The starting design was a 123-residue nanobody that sat against a largely helical face of an antibiotic biosynthesis monooxygenase from the Rhizobium/Agrobacterium group. All structures and binding outcomes described here were computed, not measured. Residues are numbered sequentially along each chain, not by an antibody scheme.

Target sequence: MLIRYAEFVGAIHQGREEEFFAFVADVLTPLWTKFDGAVRVTVSRELERDEGAPEMPLLLSITYPDRAALERAMACDARFHSREETKRLLEMFEGSVYHRITEVTAHDLG

Starting design: QVQLVESGGALVQPGGSLRLSCAASGFTFSSYIMRWYRQAPGKEREWVAGISASYGVASYEDSVKGRFTISRDDARNTVYLQMNSLKPEDTAVYYCAAESILDESPRGPYAYWGQGTQVTVSS

This is the structural model for those sequences.
């Protein structure tokens, strides 16, 4: 099982925080949930961070069963559209978007 | 300087086959998702197929599944579109595009486009 993260490291422009998250909810999330091969989409809004941690208002996590599914998502139309719409989101944002792919071992707590 | 040059467009009969090529230069080809798009006269450009950078996994628009195959040759910096069972509805200018998997520039382009090659399917 793999998770690909998009880490939005930086600051939302002053006064635009609600507009930023409305765009995420109304425009981007519907696209992210259409990624070919994806099985879970998690959209995380930062509430707190440790002293010295860089500001990261948004963390996107998309879960895939295997590498083939992740690669199918990377090649699909919904992903292309989400990157185009992300350019508009980033007009309200000063910083960078970083990606990580992790191998996941999940442990359910009964 | 980035260049994408499509070739192989032709006039073919319905049911025929055609192979398009897109030769790339000016960037690290193996780090790019390659895609094919098409545009018929008076219509918007539509996505046809994409192929991932790492393992070469393909995704297709529904109307071409089973008829078209996208492939890539990283040693030759070339992406292909094999088109079988062609229909008059496939008539369009076909464009390749290259999209970086790592370039998330906030306001800049992160995709490069070719000039197109004409495919015409008619009796």
């Amino acid at each position: 099982m793999l998770i690909r993260y998009a880490e939005f490291v930086g600051a939302i422009h002053q006064g635009r925080e609600e507009e930023f998250f409305a765009f995420v909810a109304d425009v981007l999330t519907p696209l992210w949930t259409k990624f070919d091969g994806a099985v879970r989409v998690t959209v995380s809004r930062e509430l707190e961070r440790d002293e010295g941690a860089p500001e990261m208002p948004l963390l996107l996590s998309i879960t895939y069963p295997d590498r083939a599914a992740l690669e199918r998502a990377m090649a699909c139309d919904a992903r292309f559209h989400s990157r185009e719409e992300t350019k508009r989101l980033l007009e309200m944002f000063e910083g960078s978007v970083y990606h990580r792919i992790t191998e996941v071992t999940a442990h359910d707590l009964g | 300087q980035v260049q994408l040059v499509e070739s192989g467009g032709a006039l073919v009969q319905p049911g025929g086959s055609l192979r398009l090529s897109c030769a790339a230069s000016g960037f690290t080809f193996s780090s790019y998702i390659m895609r094919w798009y098409r545009q018929a006269p008076g219509k918007e450009r539509e996505w046809v197929a994409g192929i991932s950078a790492s393992y070469g996994v393909a995704s297709y628009e529904d109307s071409v599944k089973g008829r078209f195959t996208i492939s890539r040759d990283d040693a030759r910096n070339t992406v292909y579109l094999q088109m079988n069972s062609l229909k008059p509805e496939d008539t369009a200018v076909y464009y390749c595009a290259a999209e970086s998997i790592l370039d998330e520039s906030p306001r800049g382009p992160y995709a490069y486009w070719g000039q197109g090659t004409q495919v015409t399917v008619s009796s």

In the binder's CDR1, I33 rested on target M74, and R35 hydrogen-bonded to the target backbone from M74 to C76. In CDR2, S52, Y55 and V57 gathered around target E71, while S59 reached target D36. In CDR3, E99 formed salt bridges with target R79 and R83, and E104 also paired with R83. Framework residues Y37 and W47 lay against target F80 and C76/D77, respectively. Each variant was made from, and compared with, the best design so far, called the parent sequence.

For the Y55G/V57S/R107L variant, predicted affinity fell sharply relative to the parent sequence. Binder Y55 had packed against target R67 and E71, and V57 against E71 and R72, whereas R107 had no steady partner. Shrinking both CDR2 side chains probably removed useful packing, although the variant could not be placed reliably.

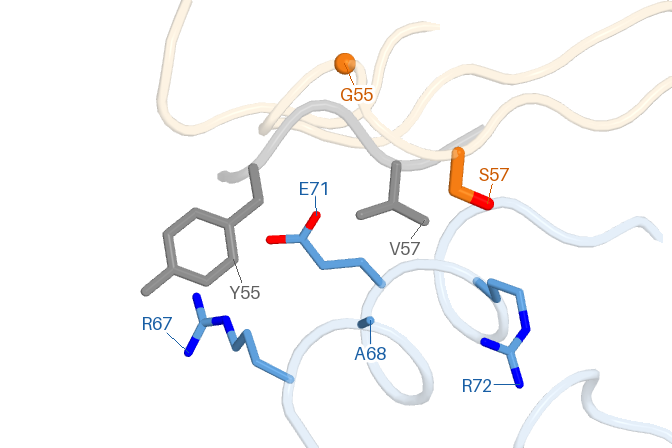
V57S and Y55G near target R67, E71 and R72, with old side chains gray, new ones orange and target residues blue. The close-ups each come from a single predicted structure, whose polar contacts are dashed; the text goes by what most predictions agree on, which may be fewer bonds.

Introduced together, I51L, D103P and E104N were a predicted setback for binding. Binder I51 and D103 had only grazed the target, but E104 had a salt bridge to target R83 that neutral asparagine cannot form. With no dependable pose, that loss remained one possible cause, and backbone restriction by proline another.

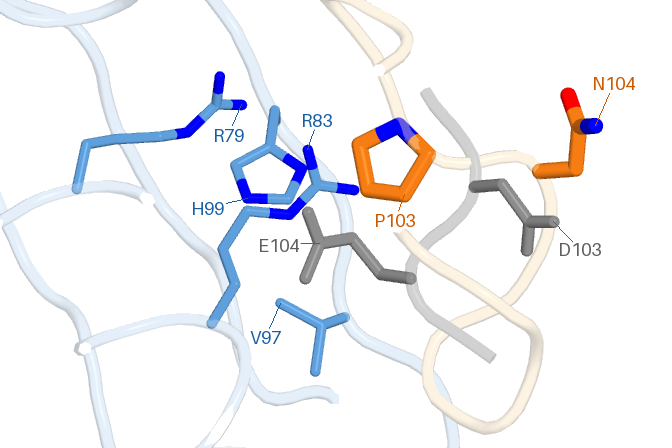
D103P and E104N near target R79, R83 and H99.

The I33T/V57Y variant performed worse than the parent sequence in the modelling, and its placement was uncertain. Threonine would offer target M74 less hydrophobic surface, while tyrosine may have been too bulky for valine's place against target E71 and R72.

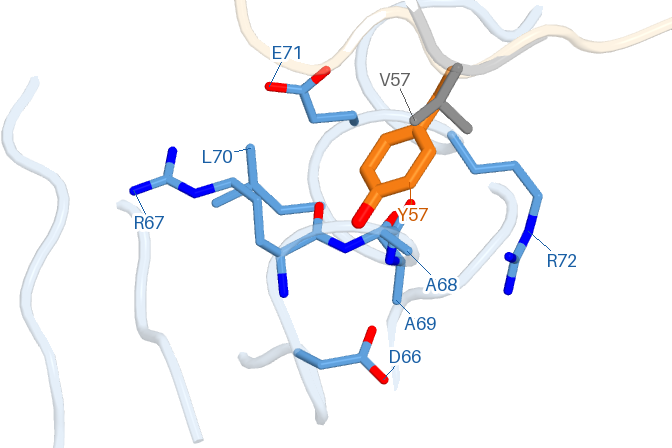
V57Y beside target A68, E71 and R72.

The Y55G/E99R/E104D variant was expected to bind far less avidly than the parent sequence. Its contacts could not be assigned, but arginine would put a positive charge where binder E99 had paired with target R79 and R83. Repulsion there may have compounded the loss of the Y55 ring.

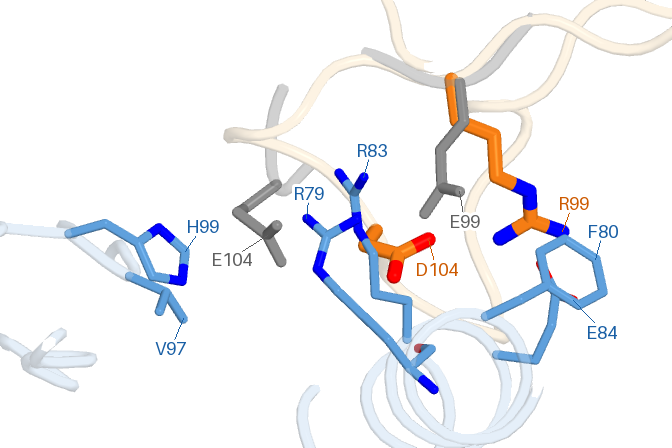
E99R and E104D near target R79, R83 and H99.

With I51M, S52F and E99W, computed affinity dropped steeply, and no clear pose emerged. Binder S52 had hydrogen-bonded to target E71, and E99 had engaged the target's arginines. Large aromatic rings could reproduce neither the small hydroxyl nor the negative charge.

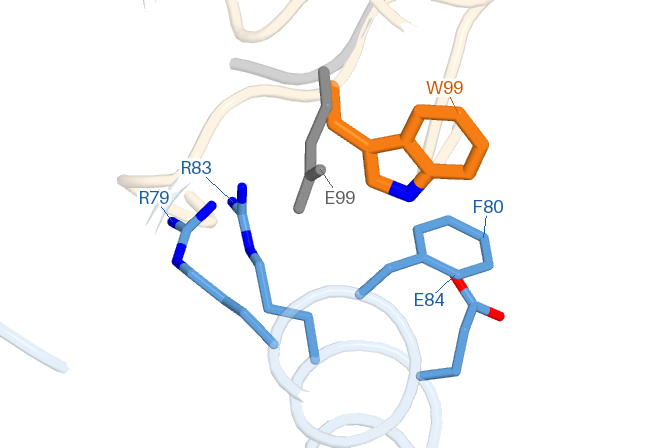
E99W beside target R79, F80 and R83.

The edits E99L and S100D were a large setback for predicted binding. Leucine could not keep the salt bridges of binder E99, whereas S100 had bonded to target R83 through its backbone, which aspartate retains. This made E99L the likelier cause, though no trustworthy complex was available to check.

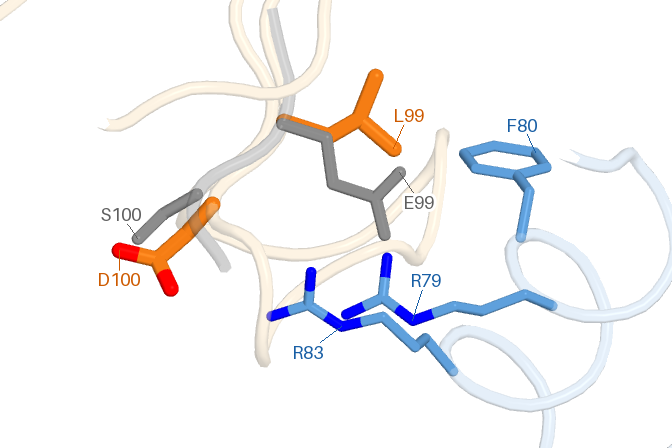
E99L and S100D near target R79, F80 and R83.

Against the target, the Y55D/E104D variant was predicted to perform worse than the parent sequence. Its position was unresolved, but aspartate lacks the ring that had covered target R67 and E71. At binder position 104, it kept the charge while shortening the reach toward target R83.

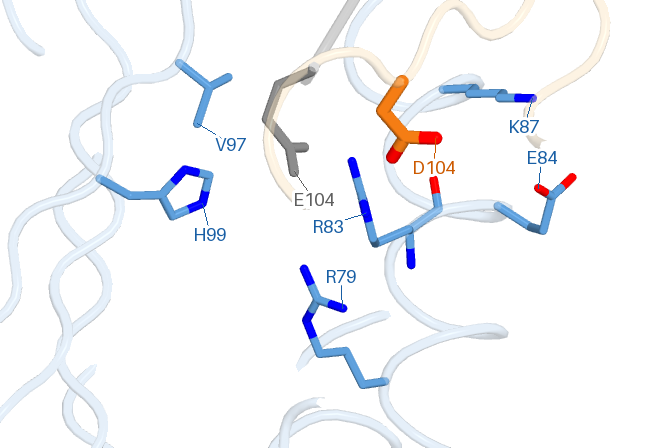
E104D near target R79, R83 and H99.

The I33Q/S59Q/Y110I variant was modelled as binding much less avidly, without a settled pose. Binder I33 had contacted target M74, S59 had hydrogen-bonded to D36, and Y110 had lain along R83 and K87. Because all three loops changed at once, no single edit could be blamed.

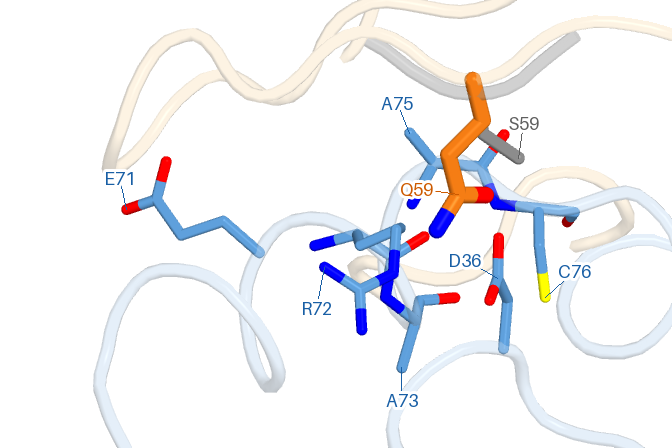
S59Q beside target D36, A75 and C76.

For the G50V/P106W variant, predicted affinity fell. Binder G50 had just brushed target A75, and P106 had rested on target L90. Both edits added bulk, so crowding was plausible, but the modelled arrangement was too uncertain to show it.

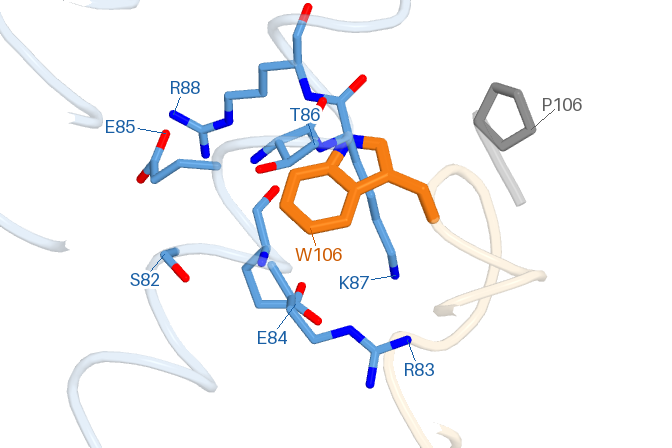
P106W near target R83, E84 and K87.

Together, I33E, V57Y and S59E were a major setback in the predictions, leaving no reliable interface. Glutamate would bring charge to the hydrophobic contact with target M74, and at binder position 59 it would face acidic target D36, to which serine had hydrogen-bonded.

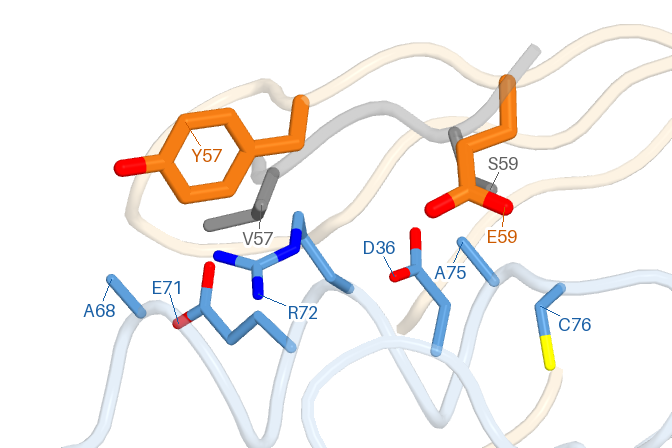
S59E and V57Y near target D36, E71 and R72.

The S54H/I101W variant fared worse than the parent sequence in the computed comparison. Binder S54 and I101 had made only glancing contact with target E71 and R4, respectively, and the new side chains could not be located with confidence. The contacts did not explain this result.

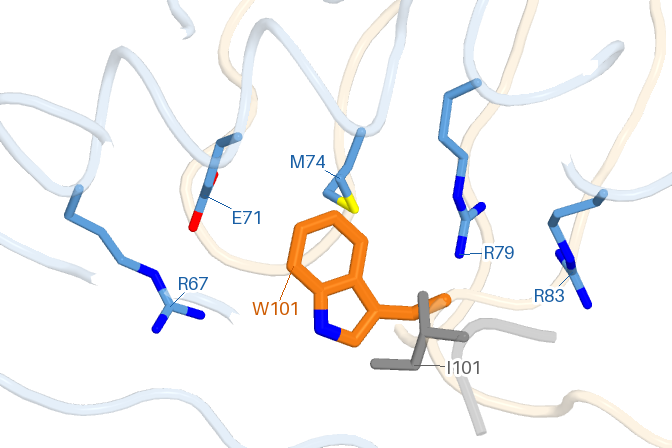
I101W near target M74, R79 and R83.

The A53S/Y55G/P106D variant was expected to bind far more weakly, and its orientation remained doubtful. Binder A53 had no lasting contact, so the likelier losses were the packing of Y55 against target R67 and E71, and of P106 against hydrophobic L90, a poor partner for aspartate.

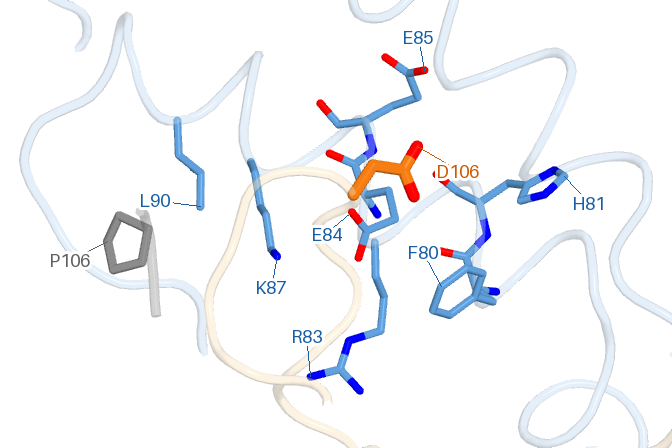
P106D near target R83, K87 and L90.

For the V57S/G108A variant, predicted affinity rose, and it became the parent sequence. Binder S57 still lay against target E71 and R72, while A108 gave up glycine's marginal contact with K87. Elsewhere, binder R35 and Y110 gained packing against target F80, but S52 and Y55 lost their hydrogen bonds to E71, and E104 left H99. Alanine may have stiffened CDR3 in a favorable shape, although neither edit was tested alone.

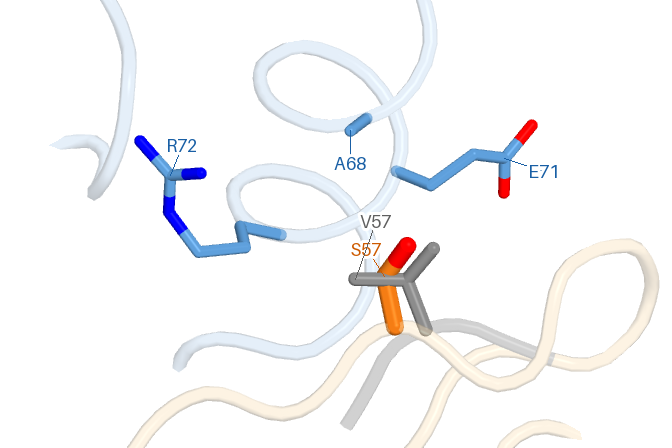
V57S beside target A68, E71 and R72.

Introduced into this new parent, S54G, S57V and S100D were a further predicted improvement, and all were carried forward. The restored binder V57 contacted target A68 as well as E71 and R72. Binder S52 and Y55 recovered their hydrogen bonds to E71, and P106 settled against target L90. G54 stayed peripheral, and D100 kept the backbone bond to target R83. Its charge may have suited the nearby arginines, but the gain could not be assigned to one edit.

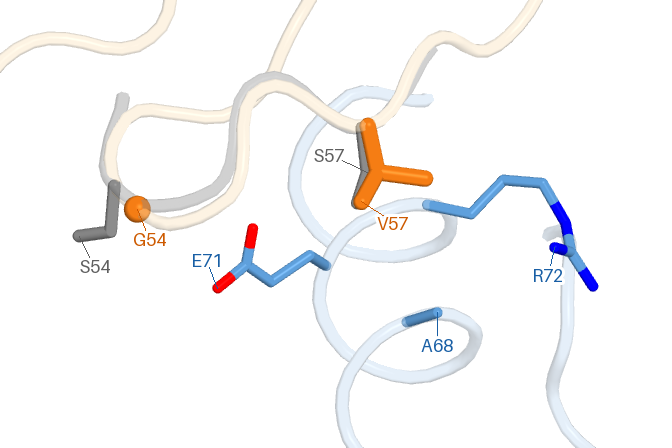
S57V and S54G near target A68, E71 and R72.

The G50S/S59N/D100Y variant was predicted to perform far worse than the updated parent sequence, and gave no credible pose. Binder G50 and S59 had both sat near target A75, where larger residues might crowd the bond from S59 to target D36. Tyrosine also removed a negative charge near target R83.

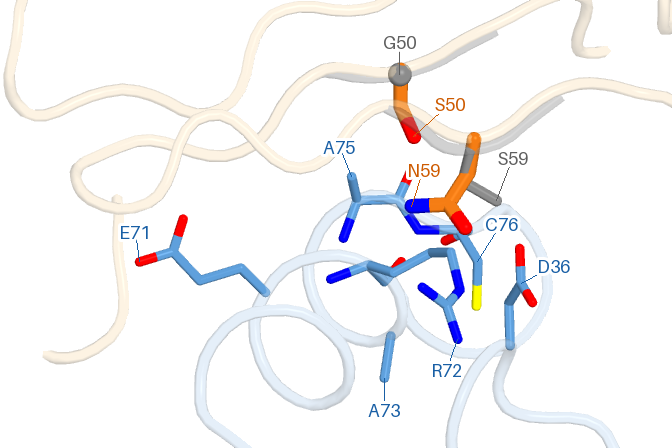
S59N and G50S near target D36, A75 and C76.

The Y55H/V57E/A58E variant was expected to bind much less avidly. Its geometry was undetermined, but histidine would offer target R67 and E71 a smaller ring. The glutamates might attract target R72, yet E57 would replace valine's hydrophobic packing with a like charge beside target E71.

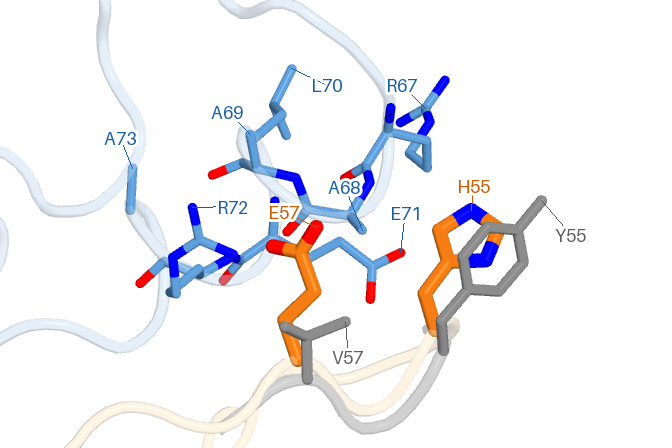
V57E and Y55H near target R67, E71 and R72.

With E99Q and Y110W, computed affinity fell greatly, and the binder found no convincing position. Glutamine preserved the size of binder E99 but not its charge, consistent with a need for the salt bridges to target R79 and R83. However, tryptophan also lacked the hydroxyl of Y110, which in this parent hydrogen-bonded to target E84.

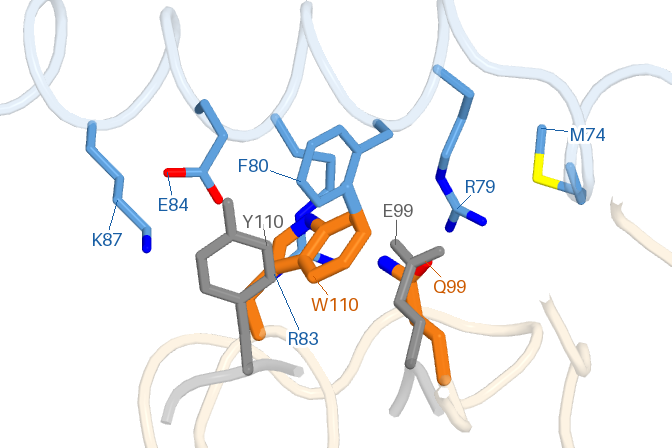
Y110W and E99Q near target R79, F80, R83 and E84.

The edits R35K, E104D and Y110S were a severe predicted setback, with no interpretable pose. Lysine would poorly mimic the hydrogen bonding of binder R35 to the backbone of target A75 and C76. Aspartate might fall short of target R4, R79 and H99, which E104 now engaged, and serine could not cover target F80, R83 and K87 as tyrosine had.

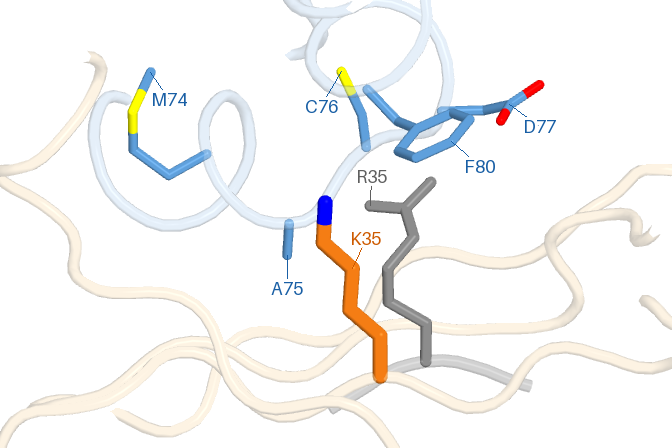
R35K beside target A75, C76 and F80.

The S52Q/Y55N variant performed far worse than the parent sequence in the modelling. Both original binder residues had packed against and hydrogen-bonded to target E71. Although the new contacts were unclear, glutamine was perhaps too long for serine's place, and asparagine too small to replace the ring.

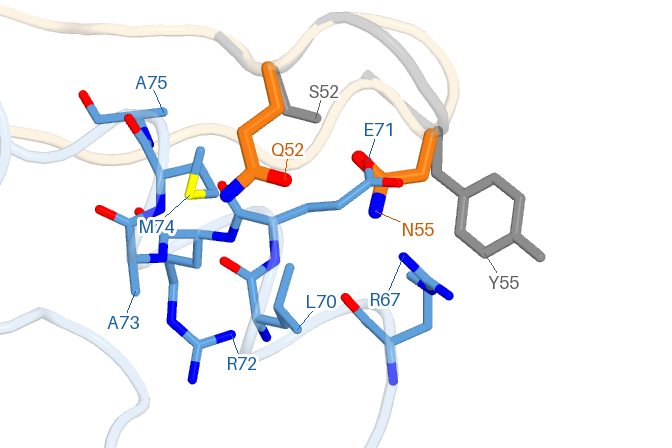
Y55N and S52Q near target R67 and E71.

The best design overall carried S54G, S100D and G108A, with position 57 returned to valine. Its predicted binding was far better than that of the start, and its interface was modelled with moderate confidence.

Final design: QVQLVESGGALVQPGGSLRLSCAASGFTFSSYIMRWYRQAPGKEREWVAGISAGYGVASYEDSVKGRFTISRDDARNTVYLQMNSLKPEDTAVYYCAAEDILDESPRAPYAYWGQGTQVTVSS

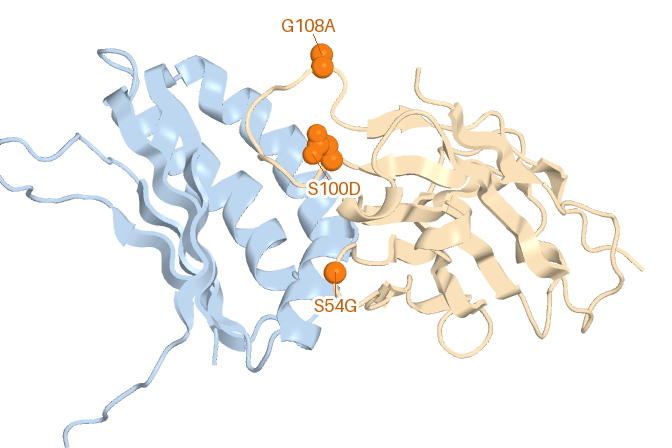
The final complex, with the target pale blue, the binder pale orange and side chains differing from the start as orange spheres.

Since every variant combined edits, the preferences at individual positions remained inferences. The predictions favored an acidic CDR3 facing the target's arginines: E99 for R79 and R83, the full length of E104 for R4 and R79, and a backbone bond to R83 from position 100, where aspartate was accommodated. Beside these, they favored aromatic Y110 across target F80, R83 and K87, and compact, nonpolar P106 against L90. In the other loops, they favored hydrophobic I33 on target M74, R35 at the backbone of A75 and C76, small hydroxyl-bearing S52 and S59 for E71 and D36, and the Y55 ring over R67 and E71. Binder position 57 suited a small residue, valine or serine. The predictions argued against removing or reversing the charge of E99, replacing Y55 or Y110, making position 33 polar, and adding bulk at positions 50, 52, 57 or 59.